The target is the molybdopterin synthase catalytic subunit from Hyphomicrobiales.

Target sequence: MKIKISVQPQDFDMGAEVDKIRNHSASVGGIVAFCGLCRSEGGRLSALEIEHYPGMAEKRIKQIVDDASTRWSLEGVTVIHRFGTIKVGEQIVLVVTASPHRREAFDAANFIMDFLKTEAPFWKKEHLRDGTPQNWVEAKATDEHTKVRWQKKSGQSKK

Starting minibinder sequence: QLFPSAVDAVRPMKDFLERIGFEVRVDGDRATLRPLYPEKAEQYKRFVRALGRILADDGIPFSPITVEGFEDDEEFERFLREVSQ

Computed backbone of the complex, before any changes:
């Protein structure tokens, strides 16, 4: 399995990253790419500022990717997460998964994104267009609930 | 191995931890992290969980690190016990 994990300030080229994974193995039958963008939120935001402790986010993302690889058959995974000031409309994060099978590529991409949003140690601060003082963004309760669907069960069915 | 020990993980990141809102005390081979802003609770817990899982992956117990302020969160306290073994 080809793994690329990068936490970087510079933008990335989604098409180039997809091509790298596609060219890695003839066994790839499906590729899923998700790109997260900085949204305006009805004109409220001008930017996000993202901060991290060097090395720590990469290590935690590696653990998430390794967990995904125990669950699904993956030929490649690329995770790129930016930091610094990211303006509305700019790319924040890229997750590319490649698998022999379509469903596994989709499930792995969803799993990785759900855990990135709740487990990767990024601090986010909103820059508002009206100049209101910045605050660090709190994790949403809905993001914590999305992880529940990936919990391993002890072999008991619900009810 | 990103960190050689639990306390040596905290020591080099002390300035970072204080900037994001932890009070940090390092006493020899122990460290205490106290969140200063309760409204940021989920960000503090996410960071601590990330650190705990990184240390656990390297076979390093979390227990020399004490995190104050979340004693009433059973799930988080259970996490701390699990990574301290």
């Amino acid at each position: 399995m080809k793994i690329k994990i990068s936490v970087q300030p510079q933008d990335f080229d989604m098409g180039a990253e997809v091509d790298k994974i596609r060219n890695h193995s003839a066994s790839v039958g499906g590729i899923v790419a998700f790109c997260g963008l900085c949204r305006s939120e009805g004109g409220r935001l001008s930017a996000l500022e993202i901060e991290h402790y060097p090395g720590m986010a990469e290590k935690r993302i590696k653990q998430i990717v390794d967990d995904a690889s125990t669950r699904w058959s993956l030929e490649g995974v690329t995770v790129i997460h930016r930091f610094g000031t990211i303006k509305v409309g700019e790319q924040i994060v890229l997750v590319v998964t490649a698998s022999p099978h379509r469903r596994e590529a989709f499930d792995a991409a969803n799993f990785i994104m759900d855990f990135l949003k709740t487990e990767a140690p990024f601090w986010k601060k909103e820059h508002l267009r009206d100049g209101t003082p910045q605050n660090w963004v709190e994790a949403k309760a809905t993001d914590e609930h999305t992880k529940v669907r990936w919990q391993k069960k002890s072999g008991q069915s619900k009810k | 191995q990103l960190f050689p020990s639990a306390v040596d993980a905290v020591r080099p990141m002390k300035d970072f931890l204080e900037r994001i809102g932890f009070e940090v005390r390092v006493d020899g081979d122990r460290a205490t992290l106290r969140p200063l802003y309760p409204e940021k609770a989920e960000q503090y817990k996410r960071f601590v969980r990330a650190l705990g899982r990184i240390l656990a992956d390297d076979g390093i117990p979390f227990s020399p690190i004490t995190v104050e302020g979340f004693e009433d969160d059973e799930e988080f306290e259970r996490f701390l016990r699990e990574v301290s073994q």

All structures and changes in binding described here are computed predictions, not measurements.

## Candidate 1

R49K/R53Y leaves predicted binding about the same, so the starting design remains the running best. In binder helix 2, K49 keeps a salt bridge to target E119 but loses arginine's links to target T118 and E144. Binder Y53 still lies against target R60, shedding both a like-charge pairing there and a salt bridge to E119, changes that may offset each other.

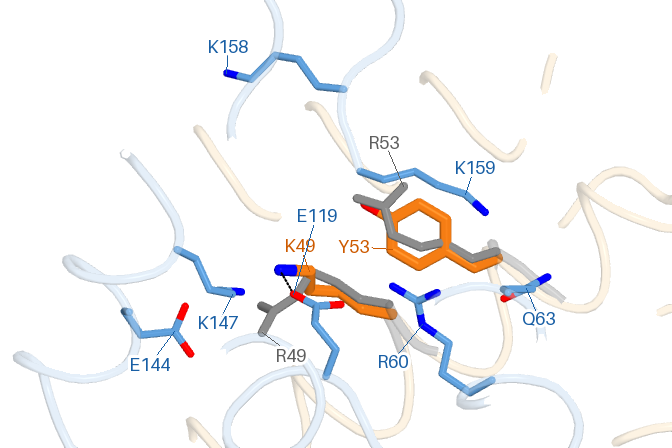
Binder R49K/R53Y (old side chains gray, new orange) with target R60, Q63, E119 and E144 (blue). Dashes in these pictures mark polar contacts in a single prediction; the description keeps to bonds found in a majority of the models.

## Candidate 2

K40Y/E77Q is predicted to strengthen binding and becomes the running best. Binder loop residue K40 rested on target W136. Tyrosine keeps that contact, hydrogen-bonds to the W136 backbone and reaches target E138. Binder position 77, in helix 3, makes no stable contact either way, so the aromatic ring is the likelier contributor, although it is not tested alone.

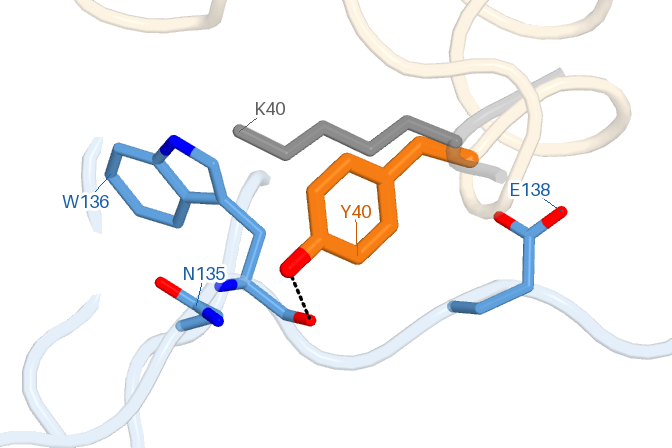
Binder K40Y beside target N135, W136 and E138.

## Candidate 3

With I54V/T66R, predicted affinity is essentially unchanged, and neither mutation is kept. In binder helix 2, the shorter V54 touches target K59 but no longer M56 or R60, suggesting that some packing here is dispensable. Binder position 66, on strand 3, stays out of contact.

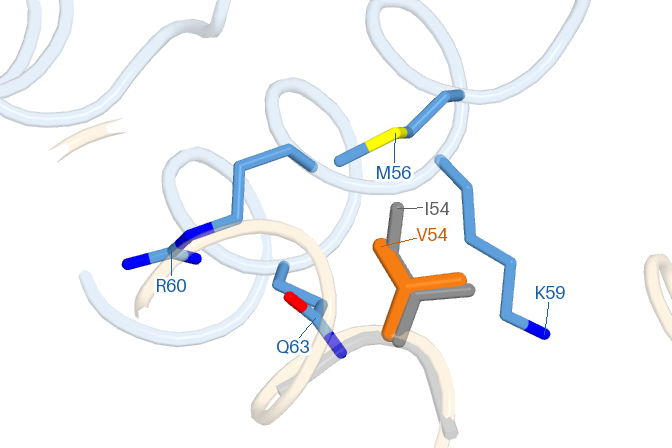
Binder I54V with target M56, K59 and R60.

## Candidate 4

P12E/Y44Q is predicted to boost binding, and both mutations carry forward. Binder position 12, in helix 1, only grazes target Y53 before and after, while Q44 in helix 2 lies against target W123 as tyrosine did. Binder F16 gains contact with W123, but other contacts disappear, leaving the improvement without a clear explanation.

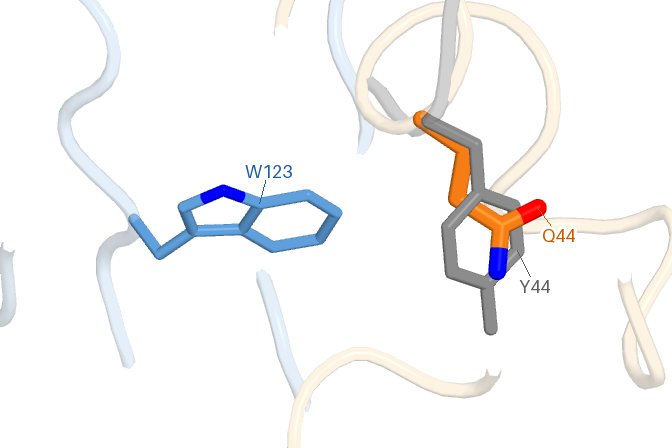
Binder Y44Q next to target W123.

## Candidate 5

Predicted affinity falls with L2M/R46M, which is discarded. In binder helix 2, R46 hydrogen-bonds to the backbone of target K117 and K140 and forms a salt bridge with E144. Methionine offers only packing, against target T118 and E119. The lost polar bonds plausibly matter, although binder M2 also trades target K59 for Y53.

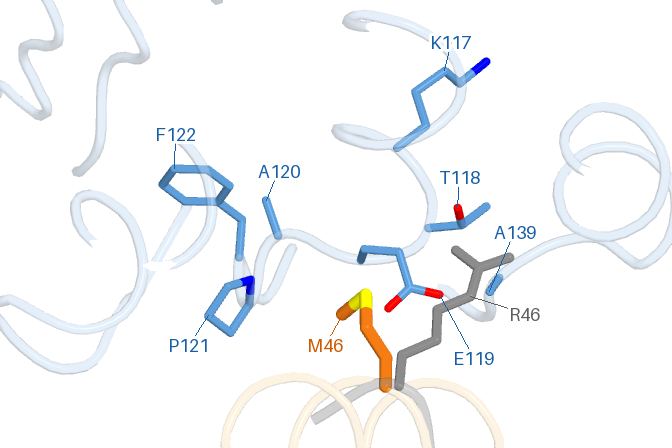
Binder R46M among target K117, T118, E119 and A139.

## Candidate 6

R53Y/I54V is predicted to be harmless but no help, and the running best stands. Binder Y53 removes the like charge beside target R60 and reaches target K159, at the cost of the salt bridge to E119. Binder V54 loses touch with R60. These gains and losses may roughly cancel.

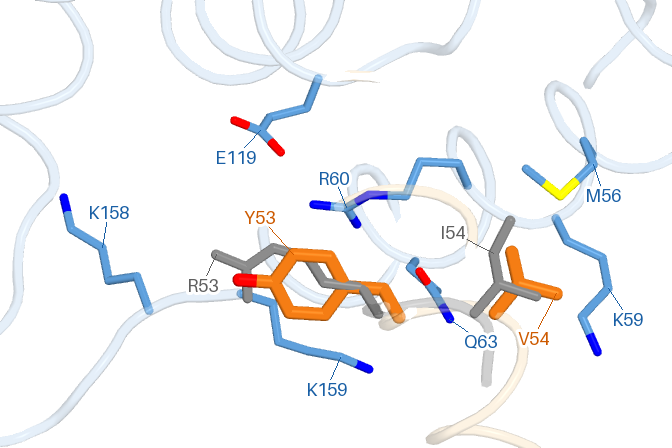
Binder R53Y/I54V with target M56, K59, R60, E119 and K159.

## Candidate 7

Q44N/R46K is predicted to weaken binding and is dropped. The shorter binder N44 no longer holds against target W123. Binder K46 bonds to the backbone of target K117 and A120 but misses K140 and E144. Positive charge alone may not replace arginine's branched hydrogen-bonding group, though either mutation could be responsible.

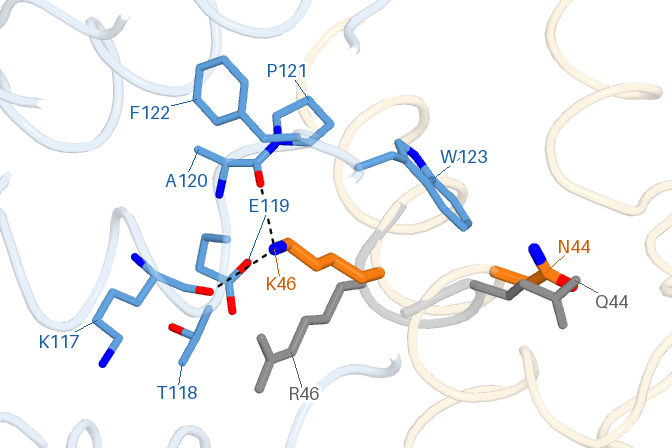
Binder Q44N/R46K with target K117, A120 and W123.

## Candidate 8

Predicted binding is weaker with R49L/D57H, so the running best is retained. Binder L49 touches target E119 but cannot form arginine's salt bridge with E144, and leucine probably suits this acidic patch less well. Further along helix 2, binder H57 settles against target Q63, which aspartate only brushed.

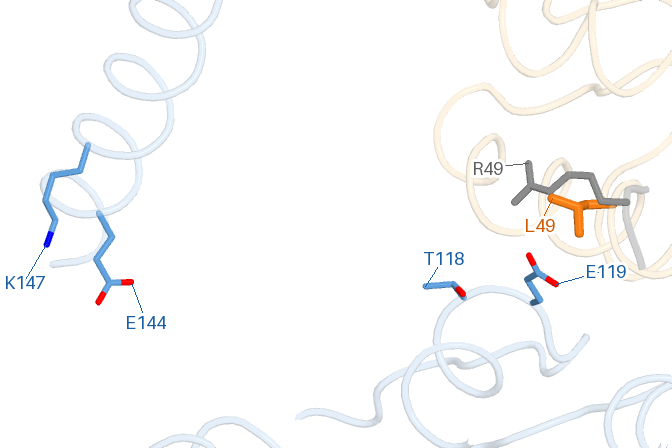
Binder R49L near target E119, E144 and K147.

## Candidate 9

Predicted affinity rises with Y37S/R53W, the new running best. Binder W53 lies against target R60 and K159 and keeps its backbone hydrogen bond to Q63, giving up the E119 salt bridge and the like-charge pairing with R60. Tyrosine made similar contacts in candidate 6 without a gain, so the larger ring may cover these long basic side chains better. Binder loop position 37 has no stable target contact, but an indirect contribution remains possible.

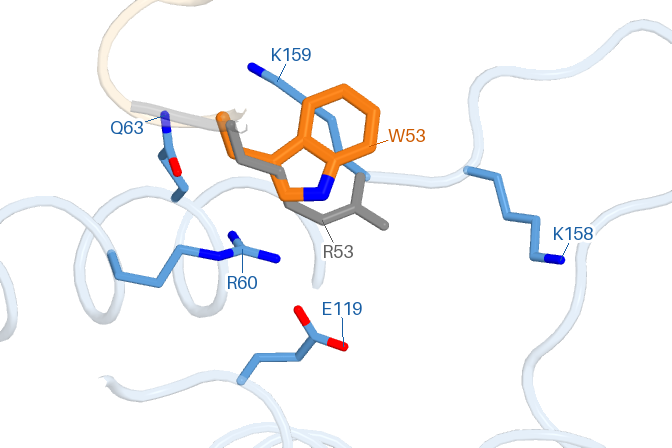
Binder R53W with target R60, Q63, E119 and K159.

## Candidate 10

R49F/L51N is predicted to be very harmful and is rejected. No reliable bound arrangement emerges, so the new contacts are unknown. Binder R49 had paired with target E119 and E144, which phenylalanine cannot do. Binder L51 scarcely met target M56, and asparagine there might instead unsettle helix 2.

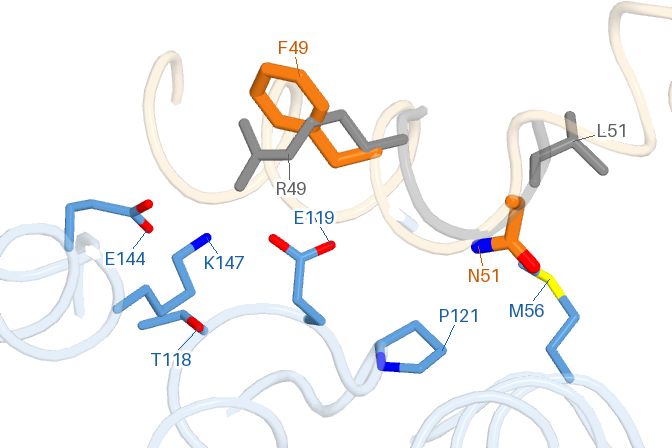
Binder R49F/L51N, overlaid on the earlier design's pose, with target M56, E119 and E144.

## Candidate 11

Y40I/Q43R is predicted to diminish binding and is not kept. Binder I40 loses tyrosine's contacts with target W123 and W136. In helix 2, binder R43 gains target W136 and a salt bridge to E138 but gives up W123 and the F122 backbone. The new charge pair apparently cannot make up for these losses.

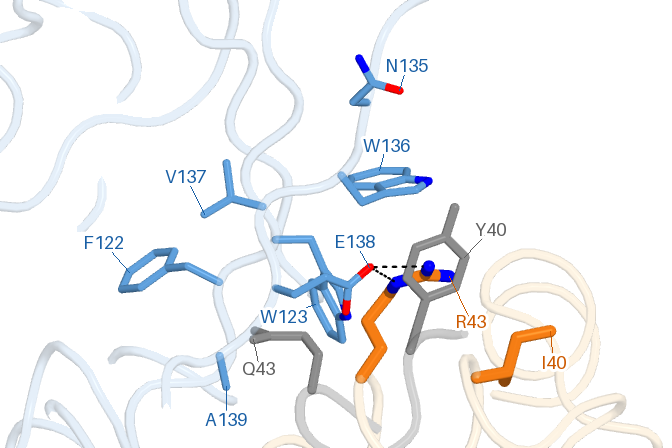
Binder Y40I/Q43R with target F122, W123, W136 and E138.

## Candidate 12

Y40W/Q43N makes little difference to predicted affinity, and the running best stays. Binder W40 preserves contact with both target tryptophans, W123 and W136, and adds N135, consistent with an aromatic preference here. Binder N43 hydrogen-bonds to target V137 and E138, while binder R46 exchanges its bonds to target K140 and E144 for one to the F122 backbone.

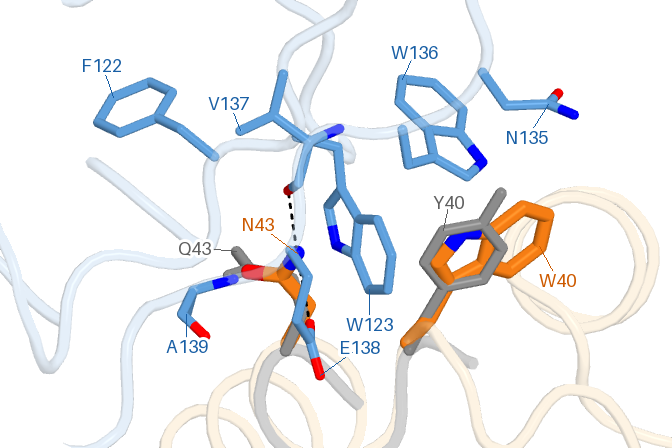
Binder Y40W/Q43N with target W123, N135, W136, V137 and E138.

## Candidate 13

Predicted binding is much weaker with R19M/Q44N, which is set aside. In helix 1, binder M19 touches target W136 but forfeits the salt bridge to E51. Binder N44 again loses target W123, and binder Y40 leaves both tryptophans. The damage cannot be assigned to either mutation alone.

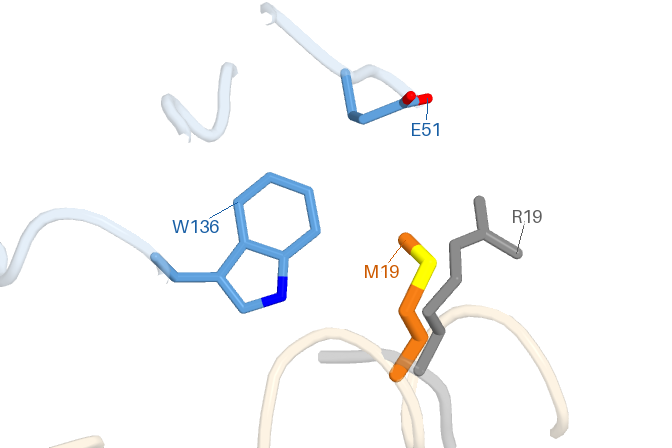
Binder R19M beside target E51 and W136.

## Candidate 14

F3N/E42K is predicted to be harmful and is not carried forward. Binder F3 covered target Y53 and M56, whereas the small, polar N3 makes no lasting contact, and neighboring binder L2 loses target G55 and M56. In helix 2, binder K42 shifts from target E138 to A139, losing a backbone hydrogen bond. Either loss could contribute.

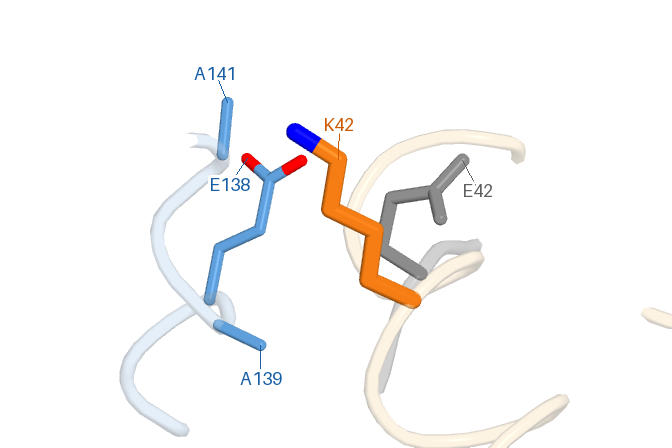
Binder E42K near target E138, A139 and A141.

## Candidate 15

With R19Y/W53S, predicted affinity falls, leaving the running best in place. Binder Y19 replaces the salt bridge to target E51 with hydrogen bonds to target E51 and K125. Binder S53 still meets target R60 and Q63 but not K159. Both the lost charge pair and the smaller packing surface are plausible causes.

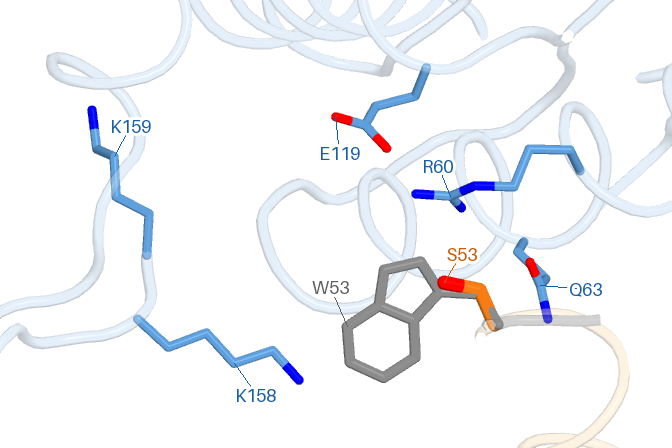
Binder W53S with target R60, Q63 and K159.

## Candidate 16

E12D/R46Y is predicted to weaken binding greatly and is discarded. Binder position 12 remains at the fringe of target Y53. Binder Y46 lies along target T118 to P121 and bonds to the A120 backbone, but arginine's bonds to K117, K140 and E144 vanish. Packing seems a poor substitute in this polar site.

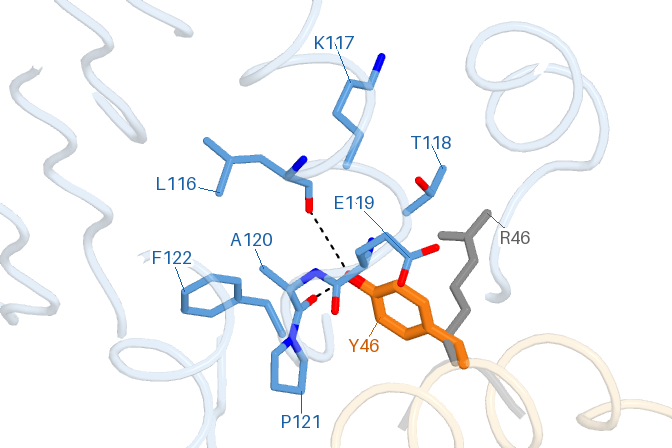
Binder R46Y among target K117, T118, E119, A120 and P121.

## Candidate 17

Predicted affinity falls sharply with Y40K/W53R, and the running best is unchanged. Both mutations restore starting residues. Binder K40 loses target W123 and only skims W136. Binder R53 regains its salt bridge to target E119 but loses K159 and again places positive charge beside R60. This supports the two aromatic residues jointly, without separating their effects.

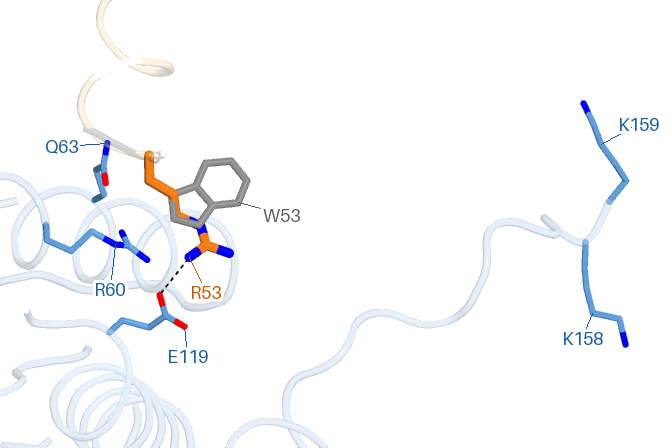
Binder W53R with target R60, Q63, E119 and K159.

## Candidate 18

R46W/D57H is predicted to diminish binding severely and is rejected. Binder W46 spreads over target T118 and A120 to W123 and bonds to the T118 backbone, but loses the links to K117, K140 and E144. Binder H57 trades a salt bridge with target K159 for contact with Q63. Again, added bulk appears not to repay lost polar bonds.

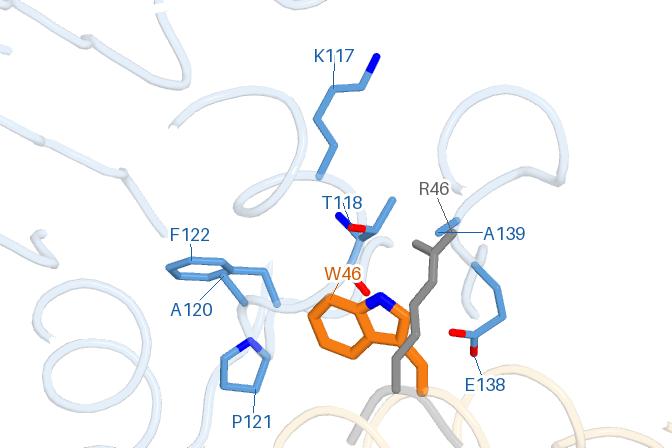
Binder R46W among target K117, T118, A120, P121 and F122.

## The final design and what the target favors

The best design overall is candidate 9, which carries P12E/Y37S/K40Y/Y44Q/R53W/E77Q. Its predicted binding is much stronger than that of the starting design, and its interface is modelled with confidence.

Final sequence: QLFPSAVDAVREMKDFLERIGFEVRVDGDRATLRPLSPEYAEQQKRFVRALGWILADDGIPFSPITVEGFEDDEEFQRFLREVSQ

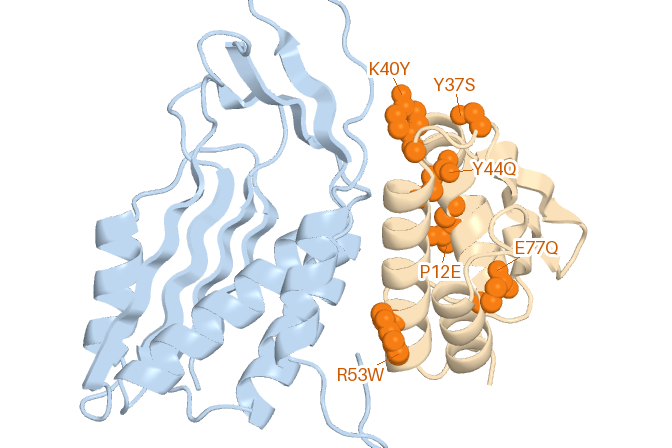
The final complex, with the target pale blue, the binder pale orange and side chains that differ from the start as orange spheres.

The predictions favor a binder that covers two hydrophobic patches. Binder L2, F3, M13, F16, F47 and I54 gather around target Y53 and M56, while binder F16, I20, Y40, Q43, Q44 and F47 meet the patch formed by target W123 and W136. An aromatic residue, tyrosine or tryptophan, is preferred at binder position 40, and tryptophan fares best at 53, against target R60 and K159.

The predictions also favor arginine at binder position 46, facing the target backbone and E144, since every candidate replacing it fares worse. They favor arginine at 19, opposite target E51, and a positive side chain at 49, near target E119. Lysine at 49, asparagine at 43 and valine at 54 appear tolerated.

The binder changes to avoid are large aromatics at 46, loss of charge at 19 or 49, loss of the rings at 3, 40 or 53, and shortening Q44 to asparagine. Because every candidate pairs two mutations, each single-position preference remains an inference.